The target is a phosphopantetheine-binding protein from Streptomyces, possibly a single domain of it: MTQESATEASLTHQTLEVLLRIHREVLDTEQVRGADNFFDRGGNSLLGIQVTRRIRSEFGVRVPAKAVFAAASLQDLAAVVAAARVEGARP

The starting binder is a nanobody of 116 residues, numbered sequentially along the chain: EVQLVESGGGLVQAGGSLRLFCAASGFTVSSYSIAWLRQAPGKRREWVALITSSGSIFYADSVKDRFTISRDNAKNTVSLQMNSLKPEDTAIYFCARIDGALFDLWGQGTQVTVSS

Co-folded model of the target and the binder:
């Protein structure tokens, strides 16, 4: 009867979990958390472009590399991805 | 009770300016990411501007350099200053709260109409 809350929580967790996995793979380290900054974990311009390609592959949305660079944390980037997914959602 | 209420919409000539306000009740606006989105007739809803809980700000390319999002923690509001308005900016504008990666609270929307 009340599956809505569990579904929303699952989608929230899934999005951040996918973003964490992308960063860990691209940056080649398991030491990436939601509060971390991309550059503090070893990011650079080339790796940022790879992150945006992975985001497009995983979520079907375009997020410019500058958003990866400008986000204070992966949690901030998750908000950008959420916004972009609204635009890309099919009716 | 938790809500967002938009205001400041209206009719404006192309090239003009308009300021929208999003007032939050029942929660502290700075604890969440807040976005402005818009939906024009016959078009998909699109995001416009975003301010995160940490204070990071992002804009869609279509409004960059023309729109400015800001947060007033004392008034518990987020606002959108819209300059150099174009007819294609005509839409219903919504503010929405993001918790995690989900939009979990929406305002009712305010109409902005830009005449040529």
């Amino acid at each position: 009867m009340t599956q809505e809350s569990a579904t929303e929580a699952s989608l929230t967790h899934q999005t951040l979990e996918v973003l964490l996995r992308i960063h860990r793979e691209v940056l080649d380290t398991e030491q990436v958390r939601g509060a971390d900054n991309f550059f503090d974990r070893g990011g650079n311009s080339l790796l940022g472009i790879q992150v945006t390609r992975r985001i497009r592959s995983e979520f079907g949305v375009r997020v410019p590399a500058k958003a990866v660079f400008a986000a204070a944390s992966l949690q901030d980037l998750a908000a950008v991805v959420a916004a972009a997914r609204v635009e890309g959602a099919r009716p | 009770e938790v809500q967002l209420v938009e205001s400041g919409g209206g009719l404006v000539q192309a090239g003009g300016s308009l300021r929208l306000f999003c007032a939050a009740s029942g929660f502290t606006v700075s604890s969440y990411s807040i976005a402005w989105l818009r939906q024009a007739p016959g078009k998909r809803r699109e995001w416009v501007a975003l301010i995160t809980s940490s204070g990071s700000i992002f804009y869609a390319d279509s409004v960059k350099d023309r729109f400015t999002i800001s947060r007033d923690n004392a008034k518990n509001t987020v606002s959108l200053q819209m300059n150099s308005l174009k007819p294609e900016d005509t839409a219903i504008y919504f503010c929405a709260r993001i918790d995690g990666a989900l939009f979990d609270l929406w305002g009712q929307g305010t109409q902005v109409t830009v005449s040529s």

The site is largely helical. Target residues A79, V80, A82, A83 and V86 form a nonpolar surface, met by the binder's framework (L37, R45, W47), CDR2 (L50, F58) and CDR3 (I98, F103). Binder residues T52, S54 and S56 hydrogen-bond to target D76, and the tip of CDR3 reaches toward target T12 and T15.

Every structure here, and every gain, loss or tie, is a computational estimate rather than a measurement. Each trial alters the best design so far, called the reference.

## Trial 1: F58Y and L102A

Binder F58, in CDR2, lies against target A67, A70, A71 and V80, while L102, in CDR3, touches target E8, L11 and T12. In the model, F58Y with L102A renders the binder less sticky toward the target, so neither is kept.

The variant cannot be placed with confidence. Tyrosine may bring a hydroxyl into nonpolar surroundings, and alanine gives up most of leucine's surface, but the two effects cannot be separated.

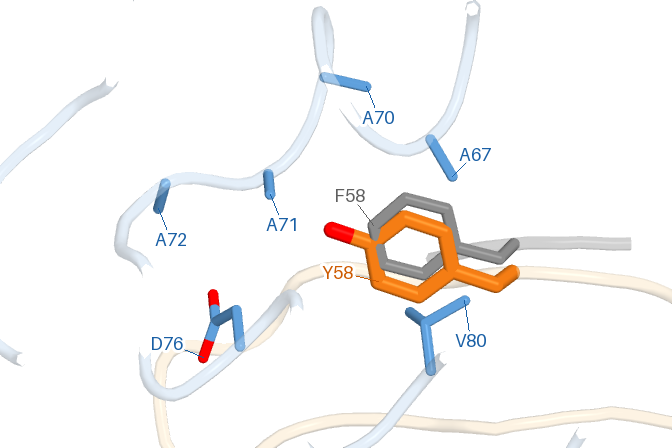
Binder F58Y beside target A67, A70, A71 and V80, with the old side chain gray, the new one orange and target residues blue, as in all the close-ups. Each close-up shows one of several predicted models, with close polar atoms joined by dashes; the text counts only contacts that most of the models share.

## Trial 2: F58W, A101G and D104N

F58W enlarges the same CDR2 ring. In CDR3, A101 rests against target T15, and D104 has no lasting target contact. The model reports improved binding for the three changes together, and the variant becomes the reference.

W58 covers target A67, A70 and V80, G101 grazes T15, A78 and A82, and N104 still makes no steady contact. A broad indole may suit the small nonpolar side chains beneath it, and glycine may let CDR3 settle closer, though no single change can be credited.

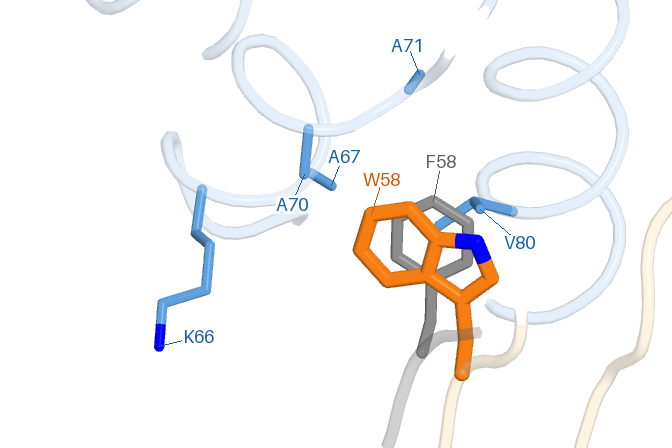
Binder F58W with target K66, A67, A70, A71 and V80.

## Trial 3: L50Q and G101R

Binder L50, in CDR2, sits on target A79 and V80, and G101 only brushes T15, A78 and A82. With L50Q and G101R, the binder is expected to bind far less avidly than the reference, which stays.

No reliable arrangement emerges. Either change could be responsible: glutamine puts an amide on a nonpolar patch, and arginine adds bulk and charge where there was no side chain.

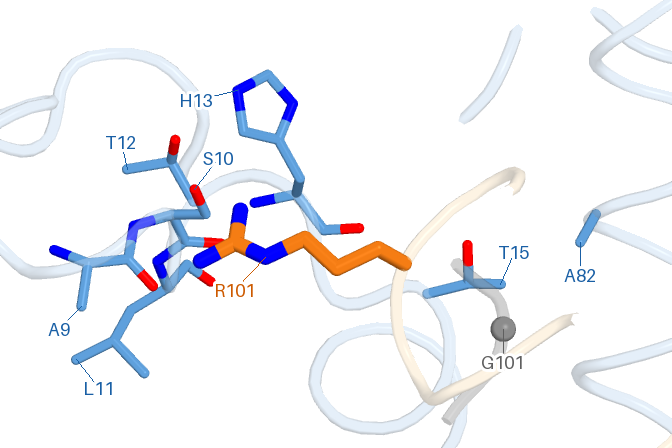
Binder G101R laid onto the earlier design's pose, near target T12, H13, T15 and A82.

## Trial 4: L50F and S54N

L50F replaces the leucine over target A79 and V80, and S54N replaces a CDR2 serine that hydrogen-bonds to target D76. The sequence containing both is predicted to bind much more loosely and is set aside.

Its position on the target is uncertain. Phenylalanine remains nonpolar and asparagine can still donate hydrogen bonds, so size or shape may be the difficulty at either position.

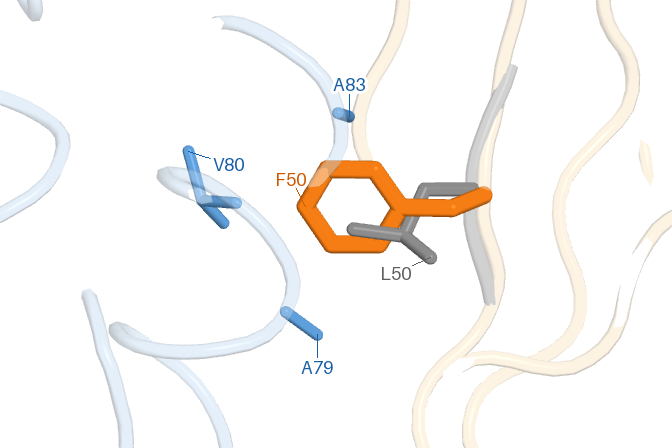
Binder L50F laid onto the earlier design's pose, with target A79, V80 and A83.

## Trial 5: T52N

Binder T52, in CDR2, both hydrogen-bonds to target D76 and nestles against it. T52N alone makes the modelled binder far less sticky, and threonine is retained.

The model no longer settles on a complex. Threonine holds a hydroxyl and a methyl close to the backbone, whereas asparagine carries its donor farther out, probably too far for this fit.

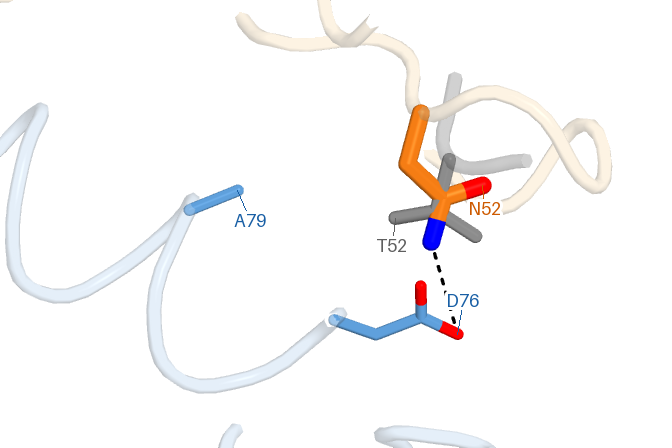
Binder T52N with target D76 and A79.

## Trial 6: L50Y

The leucine covering target A79 and V80 now becomes tyrosine, with no other change. The computed result is severely impaired binding, so L50 remains.

There is no dependable structure to inspect. As with phenylalanine, a rigid ring may not fit the space that a branched aliphatic side chain fills.

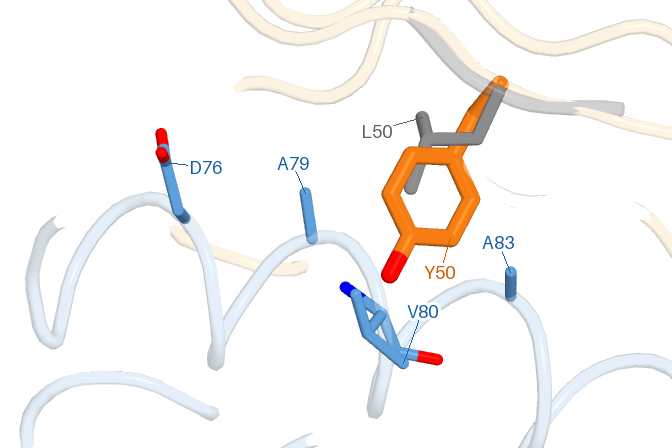
Binder L50Y laid onto the earlier design's pose, with target D76, A79, V80 and A83.

## Trial 7: G100N and G101A

These neighboring CDR3 glycines touch the target lightly, G100 at T15, L16 and A78, and G101 at T15, A78 and A82. The binder with G100N and G101A should, by the model, bind much less avidly, and both changes are dropped.

The variant finds no convincing placement. Glycine permits tight approaches and unusual backbone angles, and replacing both may deny the loop its shape.

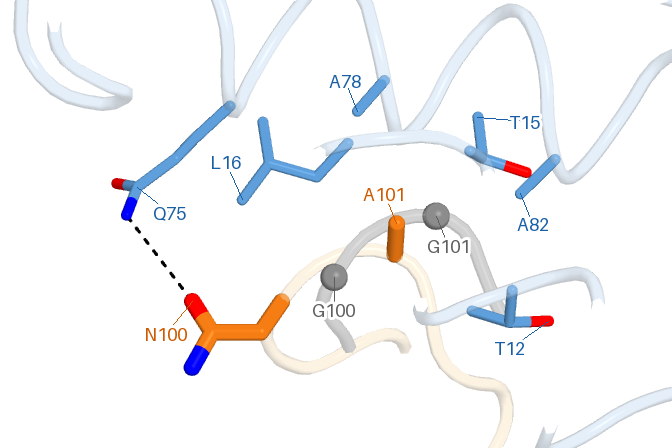
Binder G100N and G101A with target T12, T15, L16, Q75, A78 and A82.

## Trial 8: L50R

L50R puts arginine in place of the leucine that meets target A79 and V80. This sequence is predicted to bind far more loosely, leaving the reference unchanged.

The docking is unresolved, and burying a charge against alanine and valine is likely to be costly. Taken together, the polar, aromatic and charged replacements suggest that position 50 needs both leucine's shape and its nonpolar character.

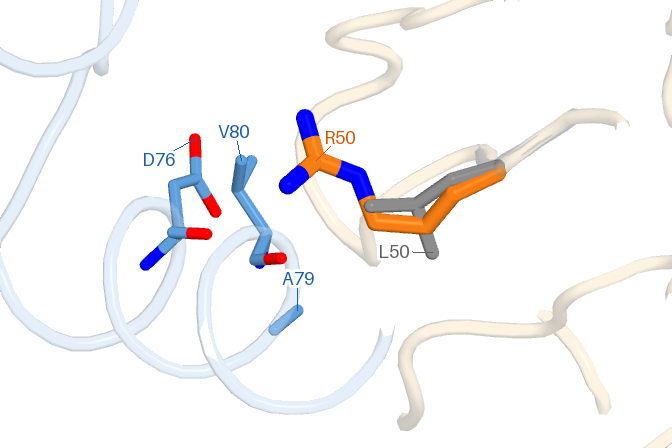
Binder L50R laid onto the earlier design's pose, with target D76, A79 and V80.

## Trial 9: W58F, G100F and G101A

W58F shrinks the ring lying on target A67, A70 and V80, while G100F and G101A replace the glycines that skim the surface around T15 and A78. Together they leave the binder less sticky in the model, and none is carried forward.

No trustworthy complex results. Two of the changes undo parts of trial 2, which may account for the loss, although F100 could also contribute.

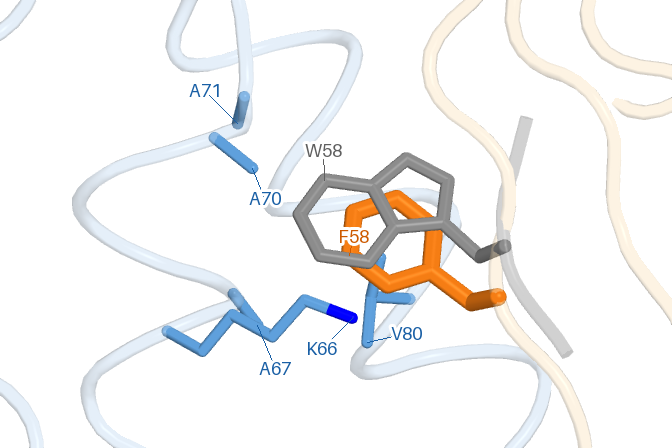
Binder W58F with target K66, A67, A70, A71 and V80.

## Trial 10: G101F

G101F by itself adds a ring where glycine lightly meets target T15, A78 and A82. The model returns greatly impaired binding, and G101 stays.

The binder's placement becomes doubtful. The slight contacts of G101 probably reflect a narrow gap rather than an empty pocket waiting to be filled.

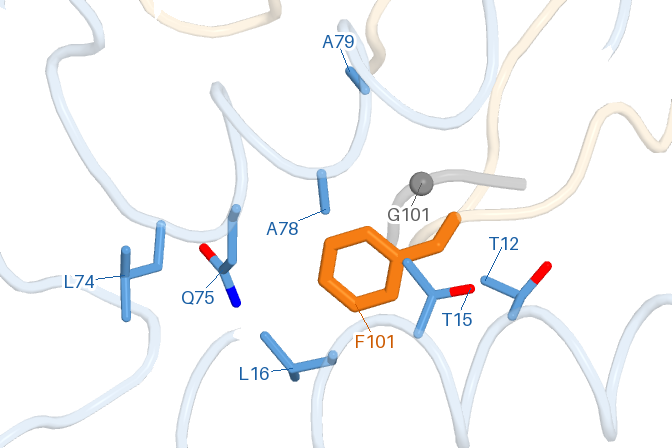
Binder G101F with target T12, T15, L16, Q75, A78 and A79.

## Trial 11: S33T and I98L

Binder S33, in CDR1, just reaches target A79, and I98, in CDR3, presses against the same residue. The binder with S33T and I98L is expected to bind far less avidly than the reference and is not kept.

No firm binding geometry is found. Both changes are conservative, but an added methyl or a shifted branch could disturb a close fit around A79.

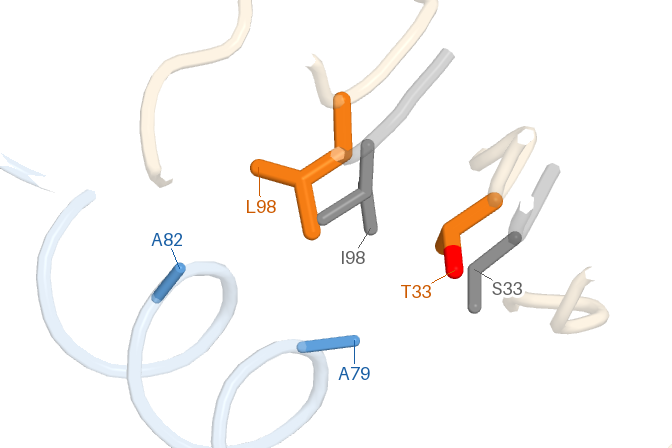
Binder S33T and I98L with target A79 and A82.

## Trial 12: G100L

G100L alone replaces the glycine that grazes target T15, L16 and A78. The sequence is predicted to bind about as tightly as before, so the reference keeps G100.

L100 forms a backbone-to-backbone hydrogen bond with target L16, an interaction that does not involve its side chain. Position 100 thus appears to have room for leucine without profiting from it, which hints that position 101 is the more restricted of the pair.

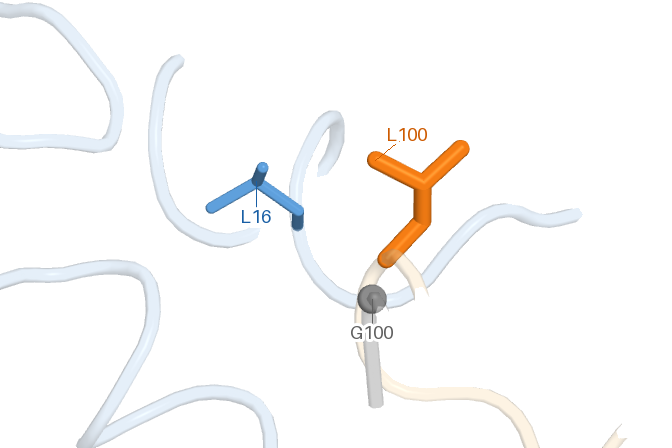
Binder G100L with target L16.

## Trial 13: D99Y and L102S

In CDR3, D99 has no steady partner on the target, and L102 by now only brushes target H13 and A82. D99Y with L102S renders the modelled binder stickier, and this variant becomes the reference.

Y99 lies against target Q75, S102 meets T12, and the backbone of G100 gains a hydrogen bond to Q75. Meanwhile, binder W58 loses touch with target A70, and F103 with A83. The ring may supply useful surface while serine helps the loop reseat, but neither change is tested alone.

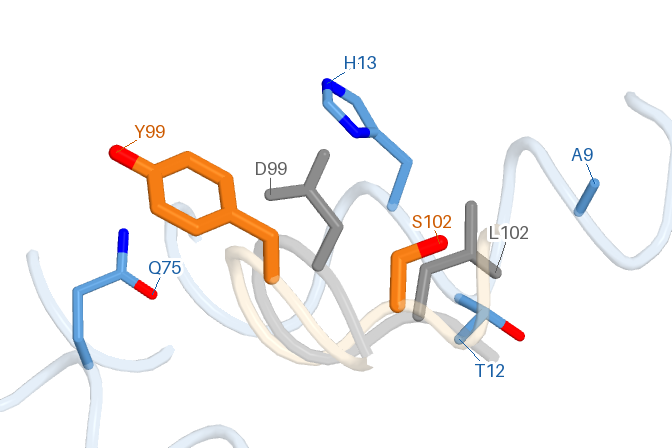
Binder D99Y and L102S with target A9, T12, H13 and Q75.

## Trial 14: W58F and G101A

In this reference, W58 contacts target K66, A67 and V80, and the backbone of G101 hydrogen-bonds to target T15. Restoring the starting residues with W58F and G101A gives sharply impaired binding in the model, so W58 and G101 remain.

The complex becomes poorly defined. At least one of these residues seems to matter, perhaps through the wider ring or the close backbone approach.

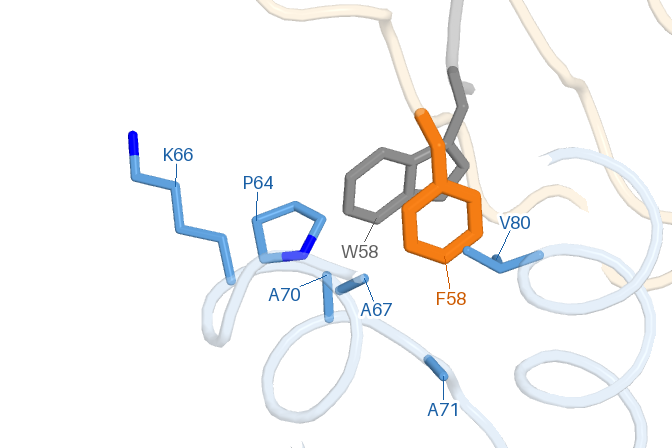
Binder W58F with target P64, K66, A67, A70, A71 and V80.

## Trial 15: S53R, S54N and I98Q

Binder S53 and S54 both hydrogen-bond to target D76, and I98 rests on target A79. With S53R, S54N and I98Q, the binder is expected to bind much less avidly, and all three are discarded.

The model offers no credible placement. Arginine could in principle pair with aspartate, but larger residues may crowd this turn, and glutamine makes a nonpolar contact polar. Their shares of the loss are unknown.

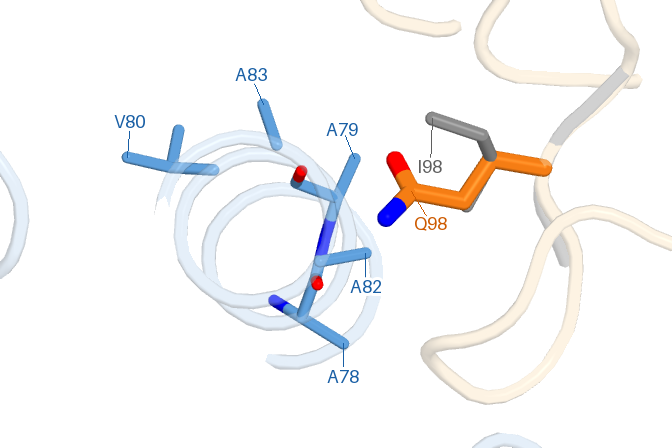
Binder I98Q laid onto the earlier design's pose, with target A78, A79, V80, A82 and A83.

## Trial 16: S54G

S54G removes the side chain of a serine that hydrogen-bonds to target D76. The sequence containing it is predicted to bind more tightly and becomes the reference.

G54 still bonds to D76, through its backbone. Glycine probably lets the turn wrap closely around the carboxylate. The two variants with the larger N54 are consistent with this, although both carried other changes.

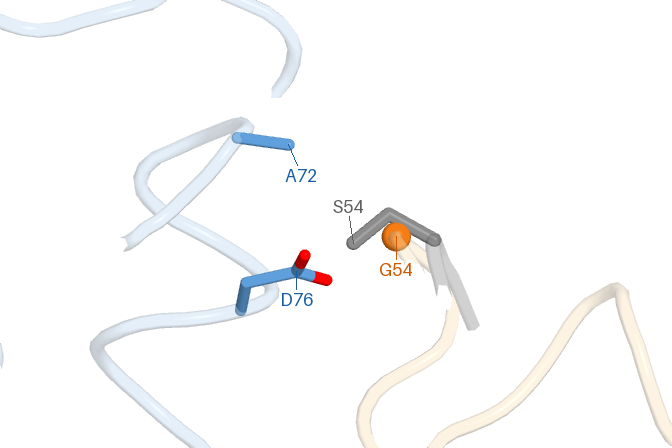
Binder S54G with target A72 and D76.

## What the target wants

The best design overall carries S54G, F58W, D99Y, A101G, L102S and D104N: EVQLVESGGGLVQAGGSLRLFCAASGFTVSSYSIAWLRQAPGKRREWVALITSGGSIWYADSVKDRFTISRDNAKNTVSLQMNSLKPEDTAIYFCARIYGGSFNLWGQGTQVTVSS

Its predicted binding is far better than that of the starting nanobody, although the modelled interface is only moderately confident.

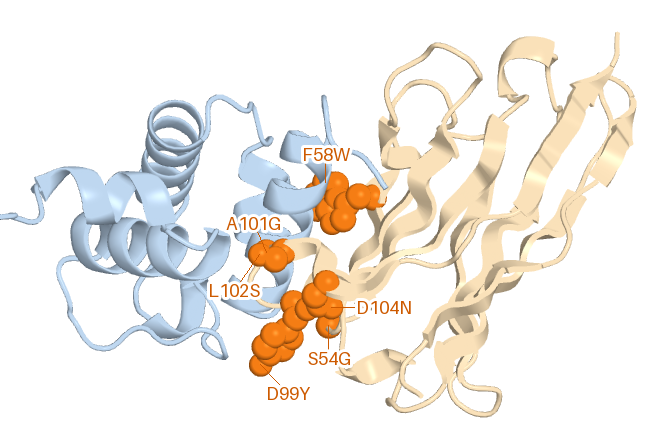
The final complex, with the target pale blue, the binder pale orange and side chains that differ from the start as orange spheres.

The predictions favor a closely fitted nonpolar center: binder L50 on target A79 and V80, I98 on A79 and A82, and L37, W47 and F103 around V86. Beside it, they favor the broad W58 over target K66, A67 and V80, and Y99 against Q75, though both arrived with other changes.

The favored polar contacts are short in reach. Binder T52, S53 and G54 surround target D76 with hydroxyl and backbone hydrogen bonds, while the backbone of G100 and G101 engages target T15, L16 and Q75. Position 100 tolerates leucine, and the best design has a small serine at 102.

The predictions argue against rings or charge at binder position 50, asparagine at 52 and bulk at 101, and, less directly, against enlarging 53 and 54 or replacing I98. In these models, the target prefers nonpolar side chains of the right shape on its helices and compact residues wherever the binder's backbone must come close.